# Editing an antibody Fv against a bacterial protein

The target is a bacterial protein annotated as containing a large polyvalent protein associated domain, and the sequence used here may be just one domain of it.

Target sequence: MKDERGLYYHPFPQNTHVRMYVRETGEGTCFRLWNSDDPNLWEEHGWVSYDAIRQASAMYKGEGFNPNEAYDIEVARELLRKTS

The binder is an antibody Fv, made of a heavy variable domain (VH) and a light one (VL).

Starting design: VH: QVQLVQSGAEVKKPGSSVKVSCKASGGSGPFSRYEYSWVRQAPGQGLEWMGGIYLKYDFTNYAQKFQGRVTITADESTSTAYMELSSLRSEDTAVYYCARGSVTYAMDVWGQGTTVTVSS VL: DIQMTQSPSSVSTSVGDRVTITCRASQDIELNLAWYQQKPGKAPKLLIYDADDLESGVPSRFSGSGSGTDFTLTISTLQPEDFATYYCQQDYDYPWTFGGGTKVDIK

Predicted starting complex, target first:
Amino acid sequence: MKDERGLYYHPFPQNTHVRMYVRETGEGTCFRLWNSDDPNLWEEHGWVSYDAIRQASAMYKGEGFNPNEAYDIEVARELLRKTS
Amino acid sequence: QVQLVQSGAEVKKPGSSVKVSCKASGGSGPFSRYEYSWVRQAPGQGLEWMGGIYLKYDFTNYAQKFQGRVTITADESTSTAYMELSSLRSEDTAVYYCARGSVTYAMDVWGQGTTVTVSS
Amino acid sequence: DIQMTQSPSSVSTSVGDRVTITCRASQDIELNLAWYQQKPGKAPKLLIYDADDLESGVPSRFSGSGSGTDFTLTISTLQPEDFATYYCQQDYDYPWTFGGGTKVDIK
């Protein structure tokens, strides 16, 4: 999918109010969350590299849903490939 | 390149059920990463989405028209999706397609179709 | 449910002609529209996704345009292999819904 903010996918298919934007940078594939119900989310958080997400995911010790699972590198790579 | 291969044609009596399979082969991503949809087409008619399954999110969704009659399941170990339609009527005579949603949910890969004929 | 209205229902045309098919959504779907080609006895084939992005392997004579509620598929110079039925489909919100189809026939 795409809009004025760039390319995105839905990290939660039943909740289209959440969009995960993706782009390629010198630091690799980067991600940024947007939520229409939380207008400060986009401004409070910048672009996050996949390497930083992998590092945080490796340190996750909680049970149940891991919030780093919303960052899907394979979907991001496919979106970037289709539009190149 | 992924391919979707469906089970063979079926002839059914009214009131019975049919179960159609859709096996994915090839491609580079896990089966669970994509939505597998079922779309039917009655003779001379258009396309009708019945429902789909998205294993990564434990998500199964049905069009309202088929709610209660259709069951969509999948088996990641065999890369196979299934659609079962119960209480068959003559108006359920159609070609049934499975299709894979892309990252944009557009259906970029389609099975060959399975003809289901419901007659007494 | 999002209603997709496609027009015309059929068109008779000649090789080399420009063909334009329209699709209207009952609500704003942004750019979340796909176009499919279907030949008799065959499964549909994806042509266009995200309203105007060409699927890999699809000839450049096919193009899509529009946003919001009004969308267009254009075949700039019709070829013999383009005689088929064309469907639009929204992928904005469940359930996924299709237009009624446009049959493109030889004149």

The site on the target spans strand residues (M1, K2, D3, Y8, R19), loop residues (H10, P11, P13, Q14, T16, D72) and helical residues (E69, E74, V75, E78, L79, K82). Numbering runs sequentially along each chain and follows no antibody scheme.

All structures and binding effects described here are predictions from a model, and none is an experimental result. Each variant is made from and compared with the reference, the best design so far.

## VH G101→L

What happens when a glycine in CDR-H3 becomes leucine?

VH G101→L is predicted to boost binding, and this variant becomes the reference. Neither residue keeps steady contact with the target, although a hydrogen bond appears elsewhere, between the backbone of VH Y57 and target Q14. Leucine allows fewer backbone shapes than glycine and may steady the loop, but no direct contact explains the gain.

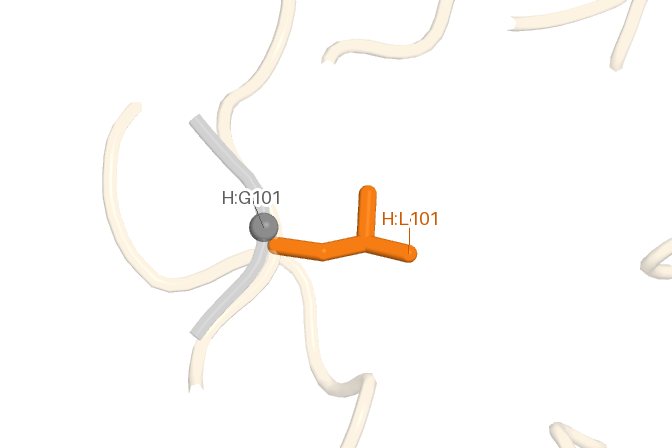
VH G101→L is shown with the old residue in gray and the new in orange; target residues, blue in close-ups, are too distant to be drawn here. The close-ups each come from a single predicted structure, whose polar contacts are dashed; the description keeps to bonds found in a majority of the models.

## VL D53→P

How does proline compare with aspartate at this CDR-L2 position?

VL D53→P is predicted to destabilize the complex greatly, so the reference stands. The aspartate forms a salt bridge with target K2, whereas proline has no lasting contact. VL D50 also stops resting against K2, VL D52 loses its salt bridge to it, and the bond from VH Y57 to target Q14 disappears. Proline probably both removes a useful charge and distorts the acidic loop around the lysine.

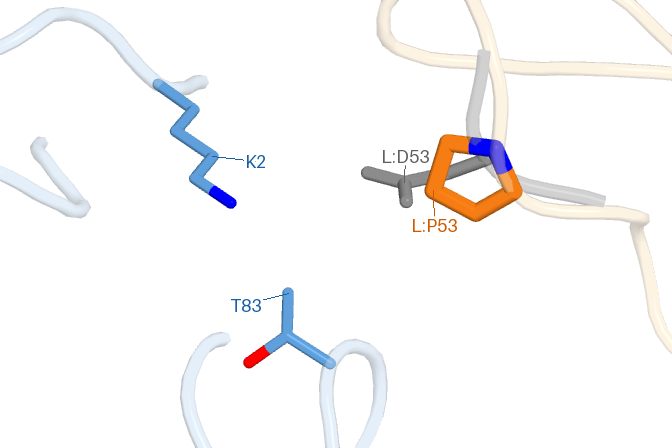
VL D53→P is shown with target K2 and T83.

## VL L31→D and VL Y49→F

What follows from adding an acid to CDR-L1 while removing a framework hydroxyl?

With VL L31→D and Y49→F, the design is less likely to bind, by the model, and neither edit is kept. VL D31 lies against target K2 as leucine does, without gaining a salt bridge. VL F49 still rests on target K82 but cannot make tyrosine's hydrogen bond to that residue's backbone. The bond from VH Y57 to target Q14 also goes. The missing hydroxyl is a plausible cost, though the edits cannot be judged separately.

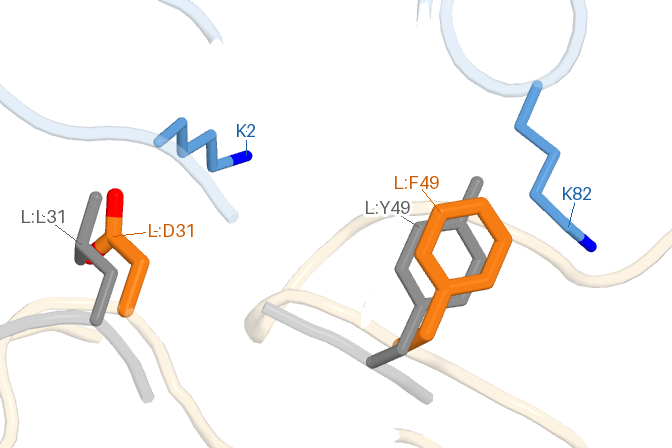
VL Y49→F and L31→D are shown with target K2 and K82.

## VL E30→Q and VL Y92→Q

How does the design respond to glutamine in both CDR-L1 and CDR-L3?

Together, VL E30→Q and Y92→Q are expected to reduce affinity sharply, and both are dropped. VL E30 forms a salt bridge with target R19 while sitting near the like charge of target D3. Glutamine removes that repulsion and touches D3, but holds R19 by only a hydrogen bond. At VL 92, tyrosine grazes R19, and glutamine grazes target M1, Y8 and R19.

New contacts from VL N32 to target M1 and from VL D93 to target T16 do not compensate. The salt bridge may matter more than the repulsion, or the lost ring may help shape CDR-L3.

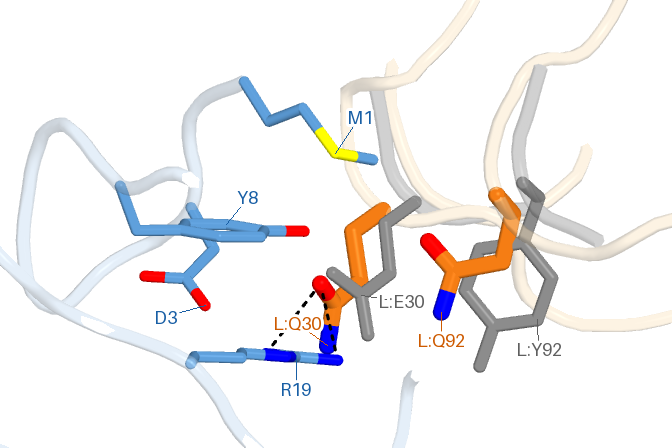
VL E30→Q and Y92→Q are shown with target M1, D3, Y8 and R19.

## VL D53→T

What does a small, neutral, polar side chain do in place of this aspartate?

VL D53→T is predicted to diminish binding and is not adopted. Threonine still reaches target K2, with a hydrogen bond replacing the salt bridge. Since both threonine and proline fall short, the negative charge appears valuable here. Threonine's smaller penalty fits its leaving the neighbouring contacts intact.

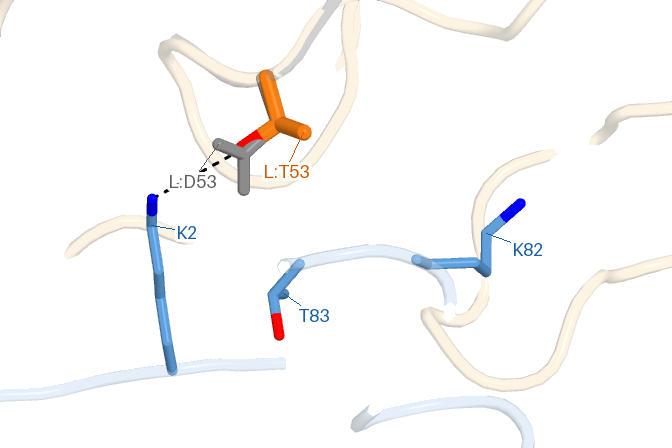
VL D53→T is shown with target K2, K82 and T83.

## VH F59→H and VL D52→K

What comes of a more polar ring in CDR-H2 and a reversed charge in CDR-L2?

VH F59→H with VL D52→K makes the design far less likely to bind, by the model, and the reference is unchanged. Histidine keeps phenylalanine's contact with target P13 and Q14, though the bond from VH Y57 to Q14 is lost. VL K52 gives up the salt bridge to target K2 and finds no steady partner. Placing a positive charge near that lysine seems the likelier cause, but the histidine may contribute.

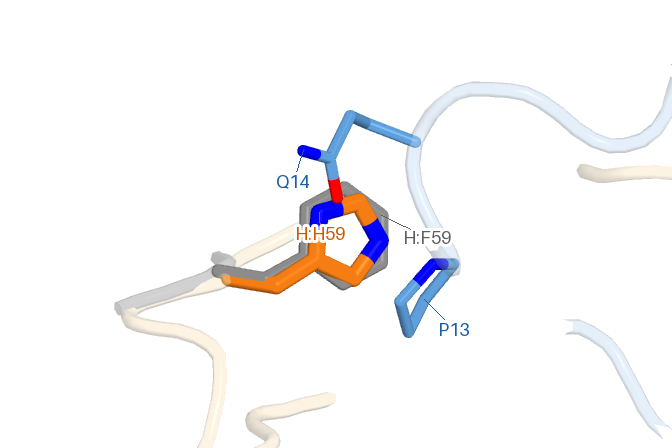
VH F59→H is shown with target P13 and Q14.

## VH Y105→W and VL L31→Y

What is the effect of larger, aromatic side chains in CDR-H3 and CDR-L1?

The pair VH Y105→W and VL L31→Y is expected to enhance affinity, and both edits enter the reference. Tryptophan retains tyrosine's contact with target M1 and H10 and extends to P13 and T16. VL Y31 lies against target K2, as leucine does, and the backbone of VL D50 gains a hydrogen bond to K2. Either edit could supply the benefit. The bond from VH Y57 to target Q14 is lost here too, so it appears dispensable.

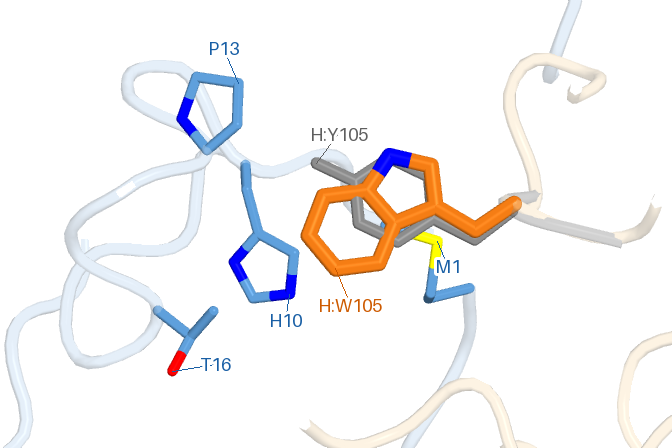
VH Y105→W is shown with target M1, H10, P13 and T16.

## VH W105→N

What if that tryptophan gives way to a small amide?

VH W105→N leaves predicted binding about the same, and the reference keeps tryptophan. Asparagine stays against target M1 but loses the close fit with H10, P13 and T16. The broad reach of the ring therefore seems unnecessary. The preceding gain may owe something to VL Y31, although that edit is not isolated.

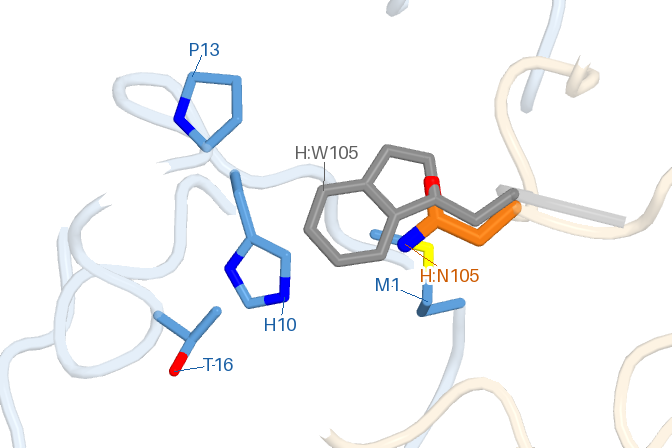
VH W105→N is shown with target M1, H10, P13 and T16.

## VH E35→Q and VH Y57→H

How does the complex fare with an acid neutralized in CDR-H1 and a histidine placed in CDR-H2?

VH E35→Q and Y57→H are together predicted to stabilize the complex, and both are carried forward. Neither residue at VH 35 has steady contact with the target. VH H57 preserves tyrosine's contact with target P13 and adds a hydrogen bond to the backbone of target P11. Elsewhere, VL Y94 gains a hydrogen bond to the backbone of P13.

A compact ring that can donate a hydrogen bond plausibly suits this loop, where prolines offer nonpolar surface beside backbone carbonyls. An indirect benefit from VH Q35 is also possible.

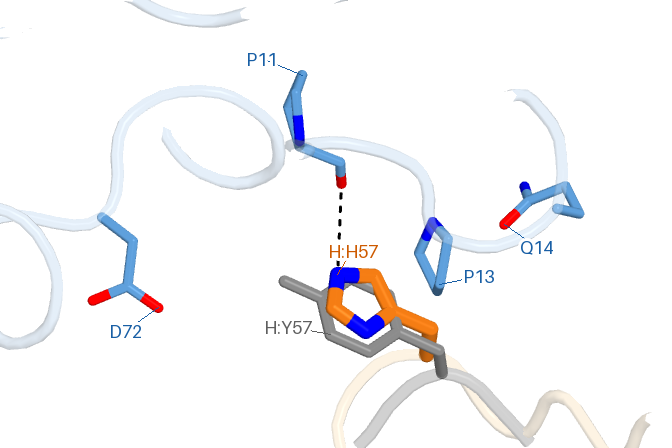
VH Y57→H is shown with target P11, P13, Q14 and D72.

## VH K56→V and VL Y92→H

What happens when a CDR-H2 lysine becomes valine and a CDR-L3 tyrosine becomes histidine?

Expected affinity hardly moves with VH K56→V and VL Y92→H, so neither is retained. Valine loses the salt bridge to target D72 and makes no steady contact. Histidine, like tyrosine, only brushes target T16 and R19. Unless the edits offset each other, this salt bridge seems to matter less than those around target K2.

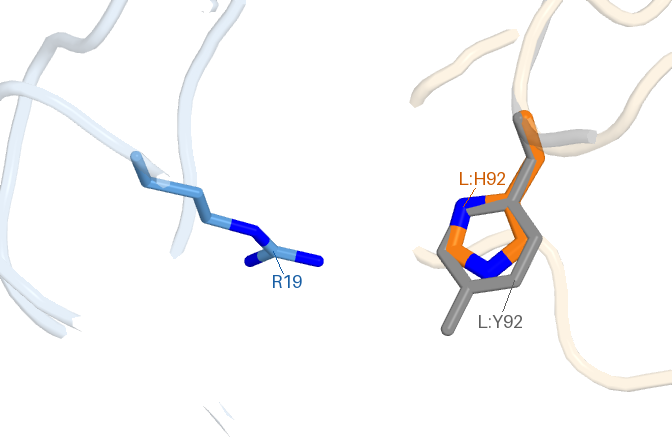
VL Y92→H is shown with target R19.

## VL Y92→F and VL Y94→F

What results from removing the hydroxyls of these CDR-L3 tyrosines?

After VL Y92→F and Y94→F, the design is about as likely to bind, by the model, and the reference stays. VL F92 remains at the fringe, near target R19. VL F94 loses the hydrogen bond to the backbone of target P13 and only skims P13 and T16. That bond apparently adds little, perhaps because water can satisfy the same groups.

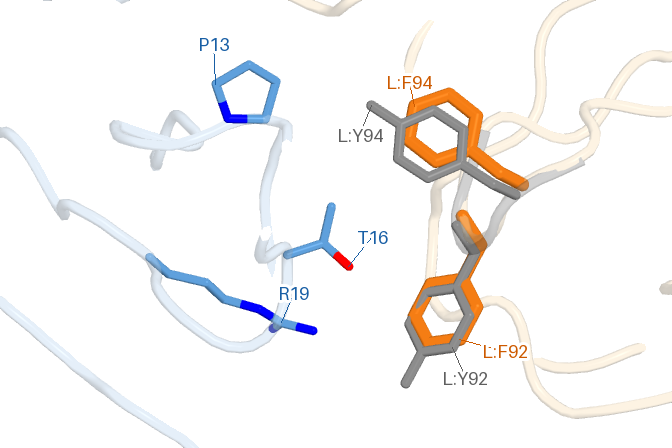
VL Y94→F and Y92→F are shown with target P13, T16 and R19.

## VH T104→V

How does valine compare with the similarly shaped threonine in CDR-H3?

VH T104→V has no clear effect on the predicted stability of the complex and is not kept. Both side chains make only glancing contact with target M1, L79 and K82. Exchanging a hydroxyl for a methyl probably matters little where the fit is this loose.

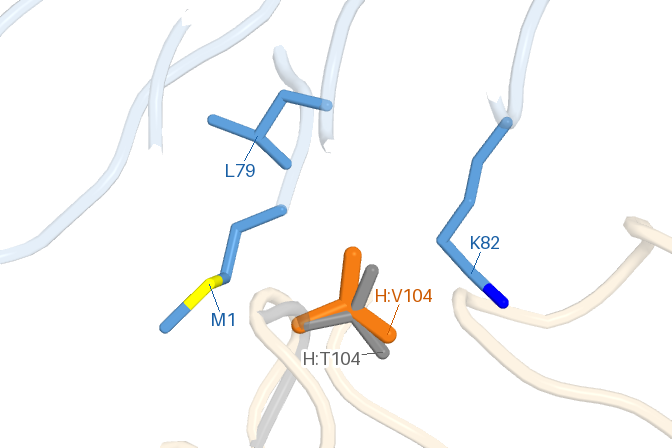
VH T104→V is shown with target M1, L79 and K82.

## VH Y54→F and VH W105→N

What happens when asparagine in CDR-H3 is combined with phenylalanine in CDR-H2?

Predicted binding is essentially unchanged by VH Y54→F and W105→N, and the reference holds. Phenylalanine sits against target P13 just as tyrosine does, which suggests that the ring suffices. Asparagine now only grazes target M1 and H10, again implying that tryptophan's wider coverage is optional.

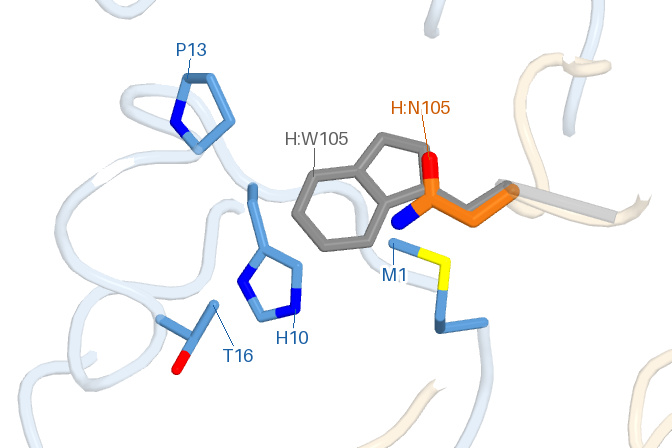
VH W105→N is shown with target M1, H10, P13 and T16.

## VH V103→W and VH W105→V

What if the valine and tryptophan of CDR-H3 trade places?

A large drop in affinity is expected from VH V103→W with W105→V, and the swap is discarded. VH V103 nestles against target V75, E78 and L79 on the helix. Tryptophan there keeps V75 but leaves E78 and L79 and reaches target P13. Meanwhile VH 105 moves from target M1, H10, P13 and T16 to K82.

VH R33 gains a salt bridge to target D72, and VL Y94 loses its bond to P13. These shifts suggest a repositioned loop. Because VH 105 tolerates asparagine, excess bulk at VH 103 is the likelier cause, though neither edit is tested alone.

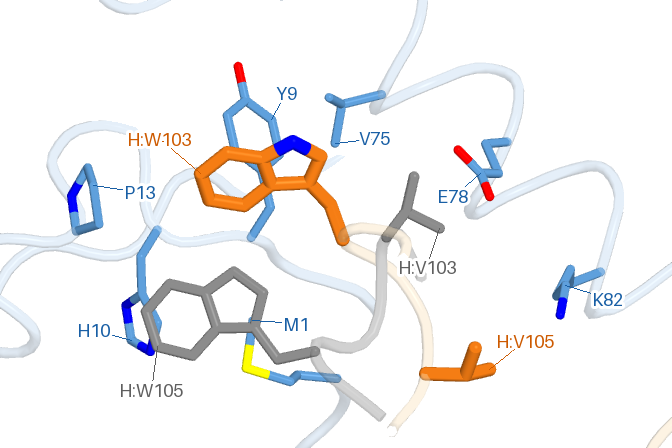
VH V103→W and W105→V are shown with target M1, Y9, H10, P13, V75, E78 and K82.

## VL N32→F

What does an aromatic ring do in place of this CDR-L1 amide?

VL N32→F is predicted to diminish binding severely, so asparagine stays. VL N32 forms a hydrogen bond with target Y8. Phenylalanine lies against target M1, Y8 and H10 but cannot make that bond. The ring may crowd the site or leave a polar group without a partner, outweighing the added contact.

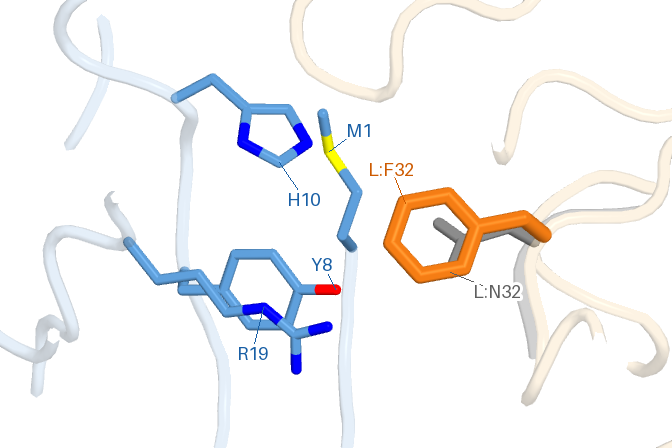
VL N32→F is shown with target M1, Y8, H10 and R19.

## The final design and what the target favors

The best design carries VH E35→Q, Y57→H, G101→L and Y105→W, together with VL L31→Y. By the model, it is far more likely to bind than the starting design, and its interface is predicted with confidence.

Final design: VH: QVQLVQSGAEVKKPGSSVKVSCKASGGSGPFSRYQYSWVRQAPGQGLEWMGGIYLKHDFTNYAQKFQGRVTITADESTSTAYMELSSLRSEDTAVYYCARLSVTWAMDVWGQGTTVTVSS VL: DIQMTQSPSSVSTSVGDRVTITCRASQDIEYNLAWYQQKPGKAPKLLIYDADDLESGVPSRFSGSGSGTDFTLTISTLQPEDFATYYCQQDYDYPWTFGGGTKVDIK

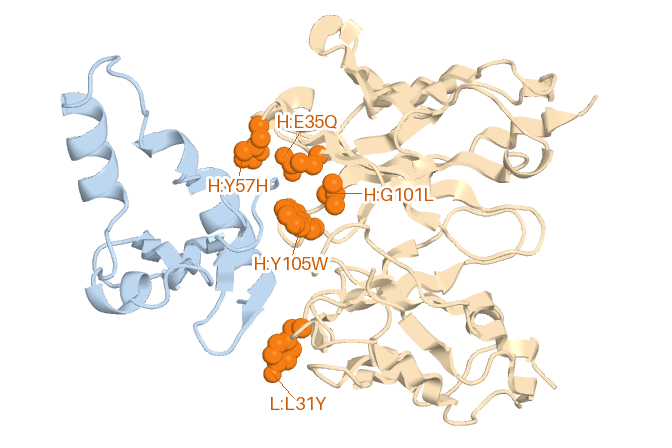
The final complex is shown with the target in pale blue, the binder in pale orange and the side chains that differ from the start as orange spheres.

On VL, the predictions favor acids facing the target's basic residues: D52 and D53 at target K2, with D50 alongside, and probably E30 at target R19. They also favor a small hydrogen-bonding side chain at VL 32 for target Y8. The best design has VL Y31 against K2, and VL Y49 and the untested E55 at target K82.

On VH, they favor rings at 54, 57 and 59 around target P13, with H57 bonding to the loop's backbone, and a compact nonpolar residue at 103 against the helix. Leucine is preferred to glycine at VH 101 despite having no steady contact, while VH Q35 is supported only in combination with H57. VH 105 accepts tryptophan or asparagine, and there is some latitude at VH 56, VH 104 and VL 94, as there is among rings at VL 92.

The predictions argue against neutralizing or reversing the acids near target K2, putting proline at VL 53, and placing a bulky ring at VL 32 or, probably, VH 103.